# Designing a minibinder against a DUF1330 protein from Burkholderiales

This site on a DUF1330 domain-containing protein posed a problem of mixed chemistry. On a largely helical surface, arginines and acidic residues lay close to a proline, a threonine and an isoleucine, so a binder had to accommodate both charges while covering small nonpolar patches. All structures and outcomes described here were computed, and none was measured.

Target sequence: MTAYIVCLIDVTDPDGYSKYVELAGPAVQKNGGRFLARGSEVEALEGACRPGRVVIAAFDDMEAARRSYRSPEYQRARTYRIGAASFQAILVSGS

Starting binder, 88 residues: NKEEEEARKEAEEHLELIQEIIERLENPDIVLFPKYSDEELEELVEDNLEILEEIFEEFPSPEFDSLRKRKEKYKKIFEKIKEKRKNQ

Predicted starting complex, target first:
Amino acid sequence: MTAYIVCLIDVTDPDGYSKYVELAGPAVQKNGGRFLARGSEVEALEGACRPGRVVIAAFDDMEAARRSYRSPEYQRARTYRIGAASFQAILVSGS
Amino acid sequence: NKEEEEARKEAEEHLELIQEIIERLENPDIVLFPKYSDEELEELVEDNLEILEEIFEEFPSPEFDSLRKRKEKYKKIFEKIKEKRKNQ
């Protein structure tokens, strides 16, 4: 069952966030993640949610997604984005 | 086995990250993680301690015992840090 990590992001320190992106991409891909959207155009259709940046990564299953997020490489990368972006991430199972 | 060796290496890396954050929390003059508040650093420690607990539950082998001791040591230090900060 394919799983998705969806990130809603507003960057407040581009230099710190750029370092996070540099490290997080390989960490996600090492654990089988495939980026479906990565900082592409975002259009808010309704509601109060208006992130400047959206990331969607697909994984073979929920466990692979958890392993990617929990990997030491990702947790180290995470240290560069806290304080550099408001960052919300959810993990959702597909159909 | 190879799966256990990879898990041990991953646990060591999580422990190293926790150690660095604890060092910063105990010594505010250290320039590690300069954009983080203490609350954000505590959340990082909590998350990584939980990850370690799951690794150790998945791999009950005695070969992880030294890493479990390090995790318990850091957890005790961290609990003292949180209690001291709460009382300030």

In the starting model, binder helix 1 lay across target P72, Q75 and R76. The loop after it reached target D13, T79 and I82, and helix 2 ran past target I82, R78, Q75 and R70. Each step changed the best design so far and was compared with it.

## The two helices and their connecting loop

Step 1, L17→S, ranked lower. The leucine in binder helix 1 had rested against target Q75 and R76, and with serine the binder could no longer be placed reliably. Serine is short, polar and less inclined to form helices, so it probably could not replace the leucine's cover over those side chains.

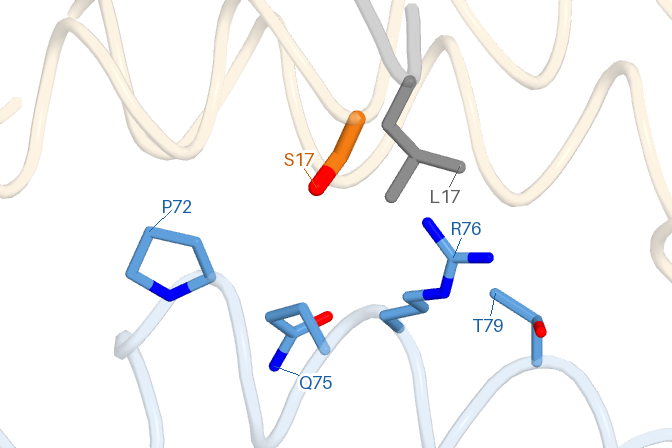
L17→S near target P72, Q75, R76 and T79, with the old side chain gray, the new one orange and target residues blue. Each close-up shows one of several predicted models, with close polar atoms joined by dashes; the discussion ignores those that don't recur across predictions.

Step 2, E16→Y/L44→F, also ranked lower. Binder E16 had only grazed target R76, while L44 in helix 2 had lain against target R78 and I82. The variant's position on the target was uncertain. Either aromatic ring might have crowded the interface, but their effects could not be separated.

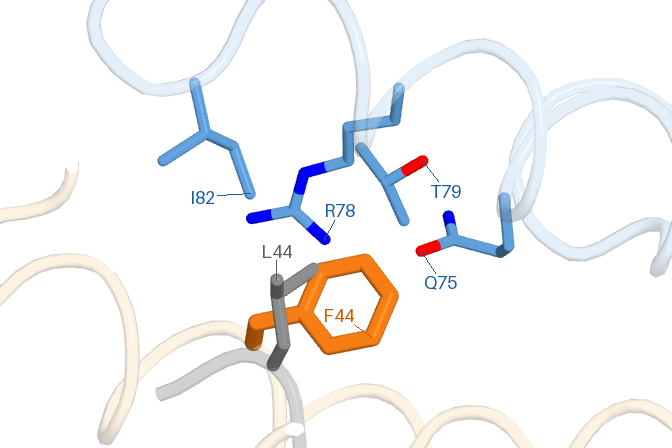
L44→F with target Q75, R78, T79 and I82.

In step 3, E10→N/Y36→F/I51→A left the ranking about level and was not kept. Binder N10 still met target P72. In the loop, F36 stayed against target T79 and I82, but without a hydroxyl it lost the hydrogen bonding to the backbone of target R78 and T79. A51 gave up the isoleucine's contact with target Q75 and scarcely reached R70. New salt bridges, from binder E6 to target K30 and binder E50 to target R70, may have offset these losses.

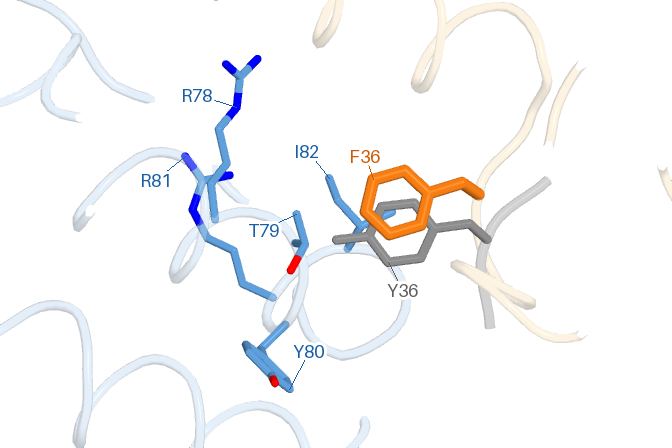
Y36→F beside target R78, T79, Y80, R81 and I82.

I51→F, in step 4, ranked about the same as well. The ring in helix 2 kept the isoleucine's contacts with target R70 and Q75 and extended to Y69. There was apparently room for it, but the wider contact brought no advantage, and isoleucine stayed.

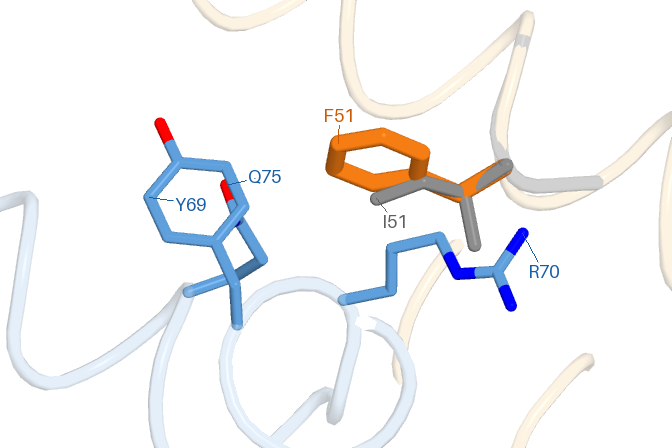
I51→F with target Y69, R70 and Q75.

## Acidic side chains around target R70 and beyond

Step 5 combined E10→Y/E54→K and ranked lower. Binder E10 had touched target P72, and E54 had formed a salt bridge with target R70. No dependable placement emerged for the variant. A lysine facing arginine would be expected to turn attraction into repulsion, although the tyrosine could also have contributed.

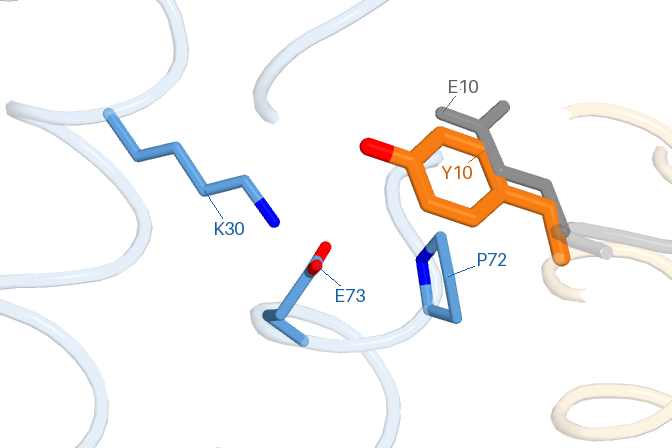
E10→Y near target K30, P72 and E73.

With E54→D, step 6 ranked higher and became the best design so far. The salt bridge from helix 2 to target R70 survived. Aspartate carries the same charge on a shorter, less flexible side chain, which may have made the pairing easier to hold, but the contacts themselves showed no difference.

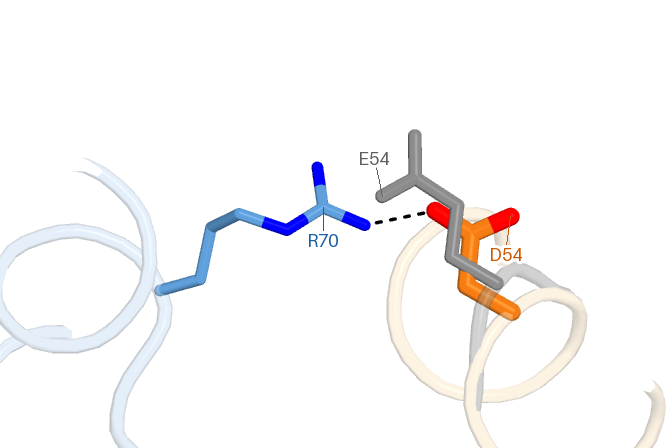
E54→D beside target R70.

Step 7, E39→D/E63→A, ranked higher again, and both substitutions were carried forward. Neither binder position, 39 in helix 2 or 63 in helix 3, touched the target consistently before or after. Elsewhere, binder Y36 lost a contact with target G83. These contacts did not explain the gain.

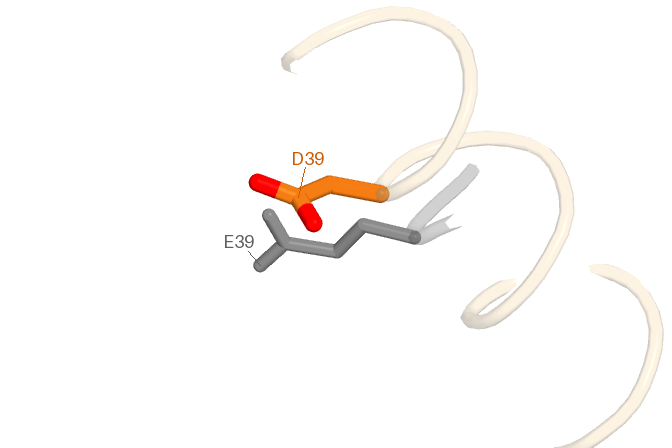
E39→D, with no target residue close enough to be drawn.

## The patch around target T79 and I82

E20→D/F33→Y/L44→Q ranked far lower in step 8. Binder E20 had formed a salt bridge with target R76, F33 had brushed I82, and L44 had covered R78, T79 and I82. The variant had no well-defined position on the target. The shorter acid may have fallen short of its partner, or the more polar replacements may have suited the patch poorly, but no single substitution could be blamed.

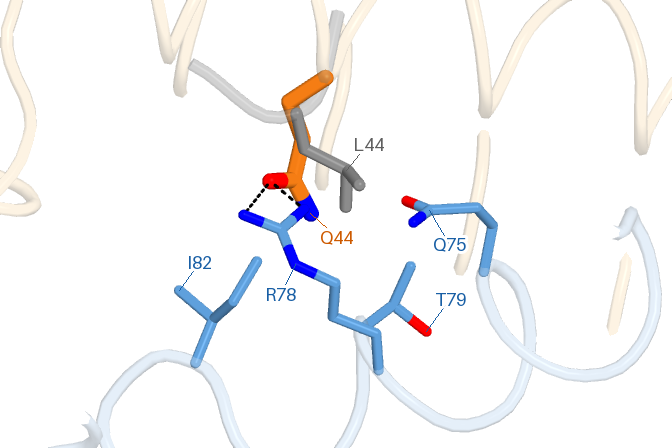
L44→Q with target Q75, R78, T79 and I82.

Step 9 made only L41→V and ranked far lower. This leucine in binder helix 2 had been in contact with target I82, and with valine the modelled placement became unreliable. Valine is still nonpolar, but it is shorter and branches next to the backbone, which suits helices less well. Lost reach or poorer local support could have accounted for the large drop.

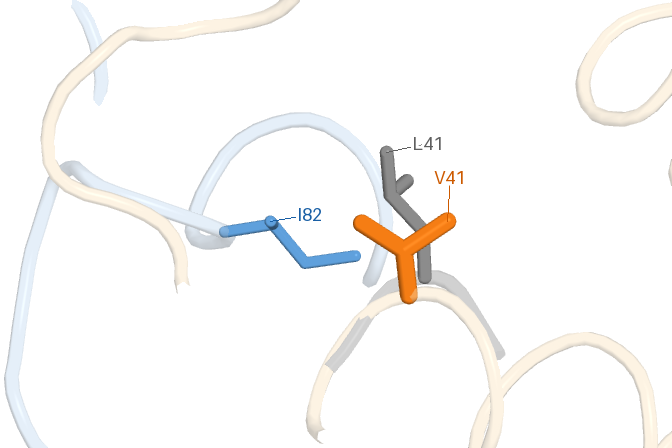
L41→V near target I82, with the variant laid onto the earlier design's pose.

In step 10, K2→P/Y36→L ranked far higher and became the best design so far. Binder position 2, at the start of helix 1, made no lasting target contact with either residue. Y36 had by then lost its steady hold on the target, whereas L36 settled against target T79 and I82. A compact nonpolar side chain fitting that patch was the plausible explanation, though the proline's share was never isolated.

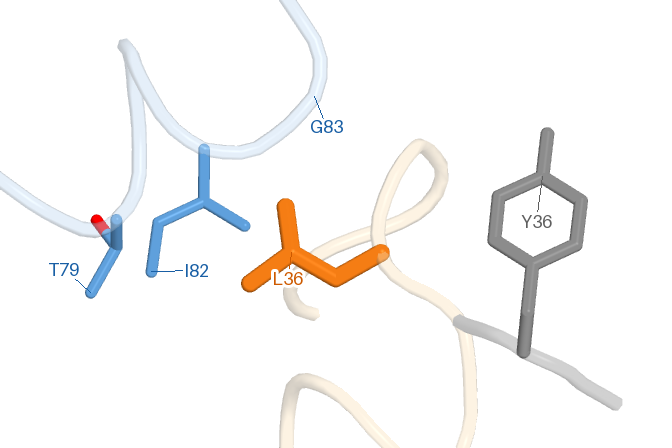
Y36→L with target T79, I82 and G83, the old binder laid onto the new pose.

## Helix 1 along target P72 to R76

E13→L ranked higher in step 11 and was kept. Binder E13 had touched target P72 while holding its negative charge close to target E73. Leucine preserved the proline contact without that charge, so relief of repulsion was a likely source of the gain.

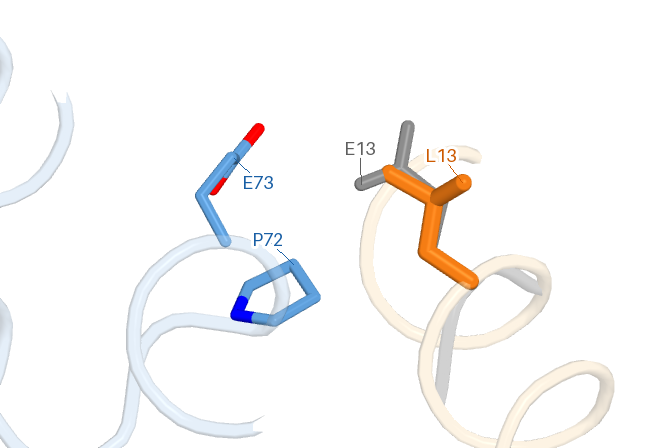
E13→L beside target P72 and E73.

Step 12, L17→Y/K35→D, ranked far lower. Binder L17 had lain against target Q75 and R76, and K35 in the loop had formed a salt bridge with target D13. The prediction gave no trustworthy arrangement for the variant. Tyrosine may have fitted poorly in the leucine's space, and aspartate would have set one acid against another. Either or both could have been responsible.

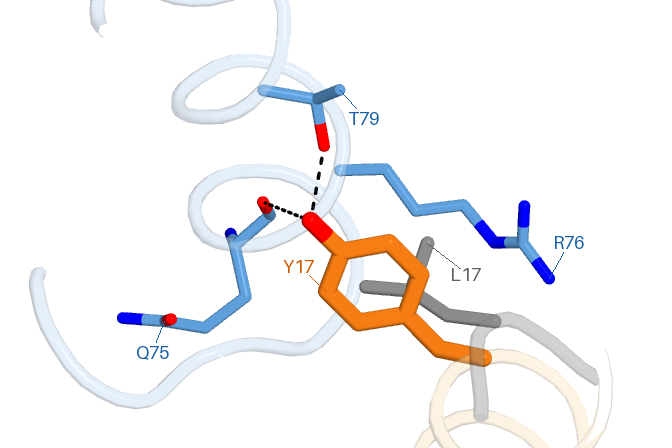
L17→Y with target Q75, R76 and T79.

For step 13, E10→D/E40→N/E79→A ranked higher, and all three were carried forward. Binder D10 stayed on target P72, N40 stayed on target I82, and binder position 79 in helix 3 remained without steady target contact. D10 even brought a like charge near target E73, so the contacts offered no clear reason for the gain. The reduction in the binder's overall negative charge may have played a part.

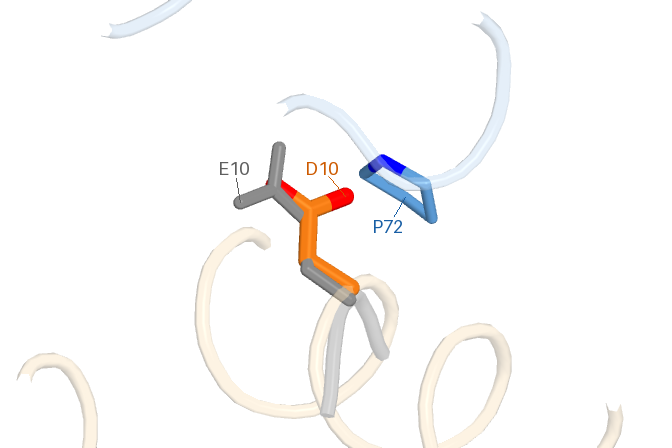
E10→D next to target P72.

## Around target Q75 and the neighboring contacts

Step 14 tried I51→L, which ranked lower. Leucine met target R70 and Q75 just as isoleucine had, and binder L17 gained a contact with target T79. Since phenylalanine had been tolerated here, as had alanine alongside other substitutions, no simple rule about size applied. The contacts left this drop unexplained.

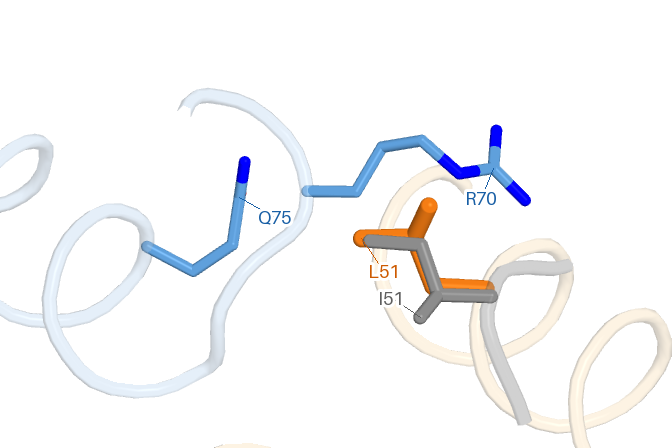
I51→L with target R70 and Q75.

D10→Y/H14→Q/F33→K, in step 15, ranked far lower, and the binder shifted on the target. Binder position 10 moved from target P72 to R70 and Q75. Binder H14 had touched target P72 and hydrogen-bonded to the backbone of R70, but Q14 bonded to target Q75 instead. Binder F33 had rested on target T79, while K33 only skimmed Y80.

The shift also separated binder L17 from target Q75, K35 from target D13, and L36 from target T79. Binder L13 picked up target Q75 and P34 picked up target T79, but binder E6 came close to the like charge of target E63. The new contacts apparently could not replace the old arrangement, and which substitution drove the shift was unclear.

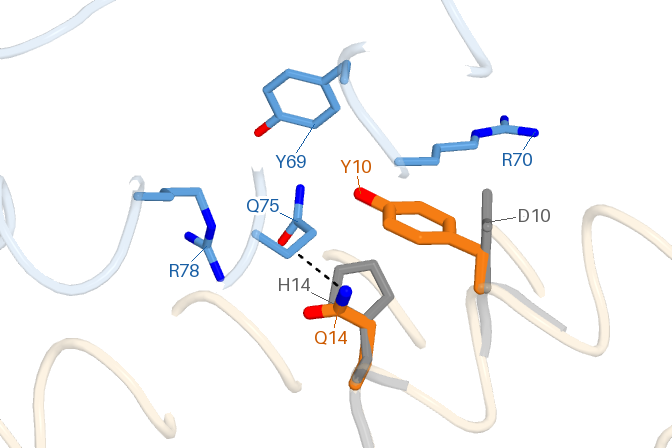
H14→Q and D10→Y with target Y69, R70, Q75 and R78, the old binder laid onto the new pose.

Step 16, K35→F/L44→F, ranked far lower too. Binder F35 lost the salt bridge to target D13 and found no steady partner. F44 spread over target R78, T79 and I82, where leucine had been touching only I82. That broader contact did not rescue the design. The missing salt bridge was a plausible cause, although both substitutions involving phenylalanine at 44 had now accompanied a drop.

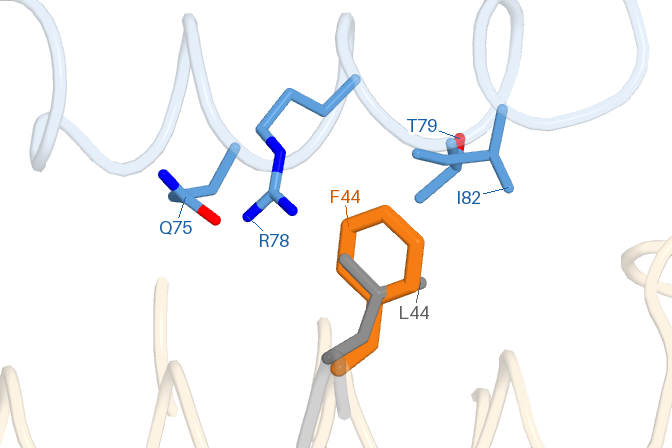
L44→F against target Q75, R78, T79 and I82.

In step 17, L13→N ranked about level, and leucine was retained. Binder N13 touched target P72 as L13 had. That a polar, neutral residue served as well suggested that the earlier gain here came from removing the charge near target E73, more than from adding nonpolar surface.

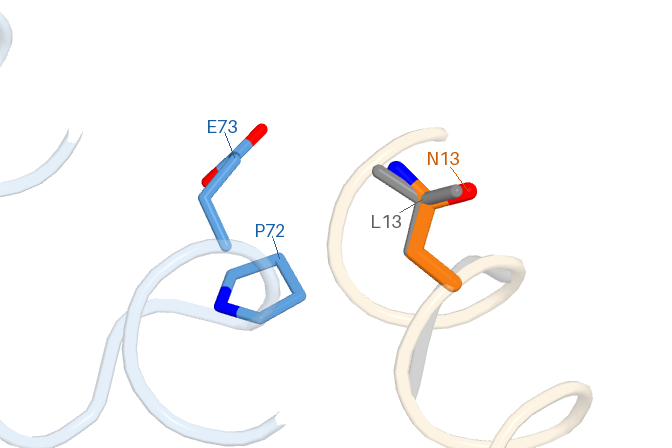
L13→N beside target P72 and E73.

## The resulting design

The best design overall came from step 13. It carried K2→P/E10→D/E13→L/Y36→L/E39→D/E40→N/E54→D/E63→A/E79→A, ranked far higher than the start, and had a confidently predicted interface.

Final binder: NPEEEEARKDAELHLELIQEIIERLENPDIVLFPKLSDDNLEELVEDNLEILEDIFEEFPSPAFDSLRKRKEKYKKIFAKIKEKRKNQ

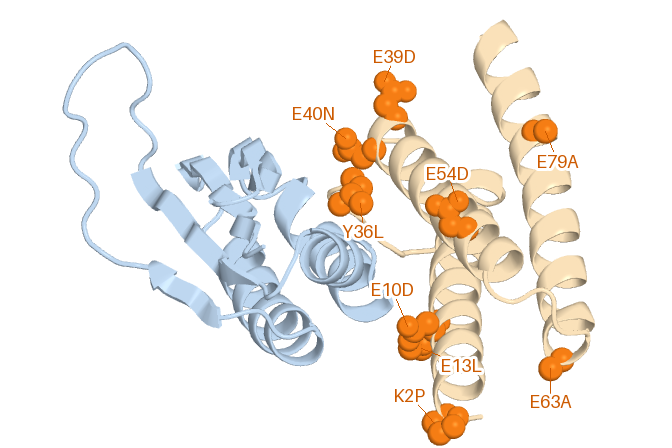
The final complex, with the target pale blue, the binder pale orange and side chains that differ from the start as orange spheres.

## What this target wants from a binder

The predictions favored leucines at the nonpolar contacts: binder L17 over target Q75 and R76, and binder L36, L41 and L44 around target T79 and I82. Single substitutions supported L17 and L41, although L41 was not among the final model's direct contacts. The evidence for L36 and L44 came only from combined changes. Beside target P72 and E73, binder position 13 favored a neutral residue, with leucine and asparagine about equal.

Complementary charges surrounded these contacts. The final model paired binder E20 with target R76, D47 with R78, D54 with R70, and K35 with D13. Only position 54 was tested alone, and there aspartate ranked above glutamate. Binder H14 hydrogen-bonded to the backbone of target R70 and binder N48 to target Q75, while binder F33 covered target T79 and binder I51 lay against target R70 and Q75. D47 and N48 were never varied.

The predictions argued against serine at binder position 17, valine at 41, leucine at 51 and glutamate at 13. With less certainty, they also disfavored reversing the charge at 35 or 54, removing it at 35, and placing an aromatic ring at 10, 17 or 44. Larger side chains that reached more of the target did not by themselves bring a higher ranking.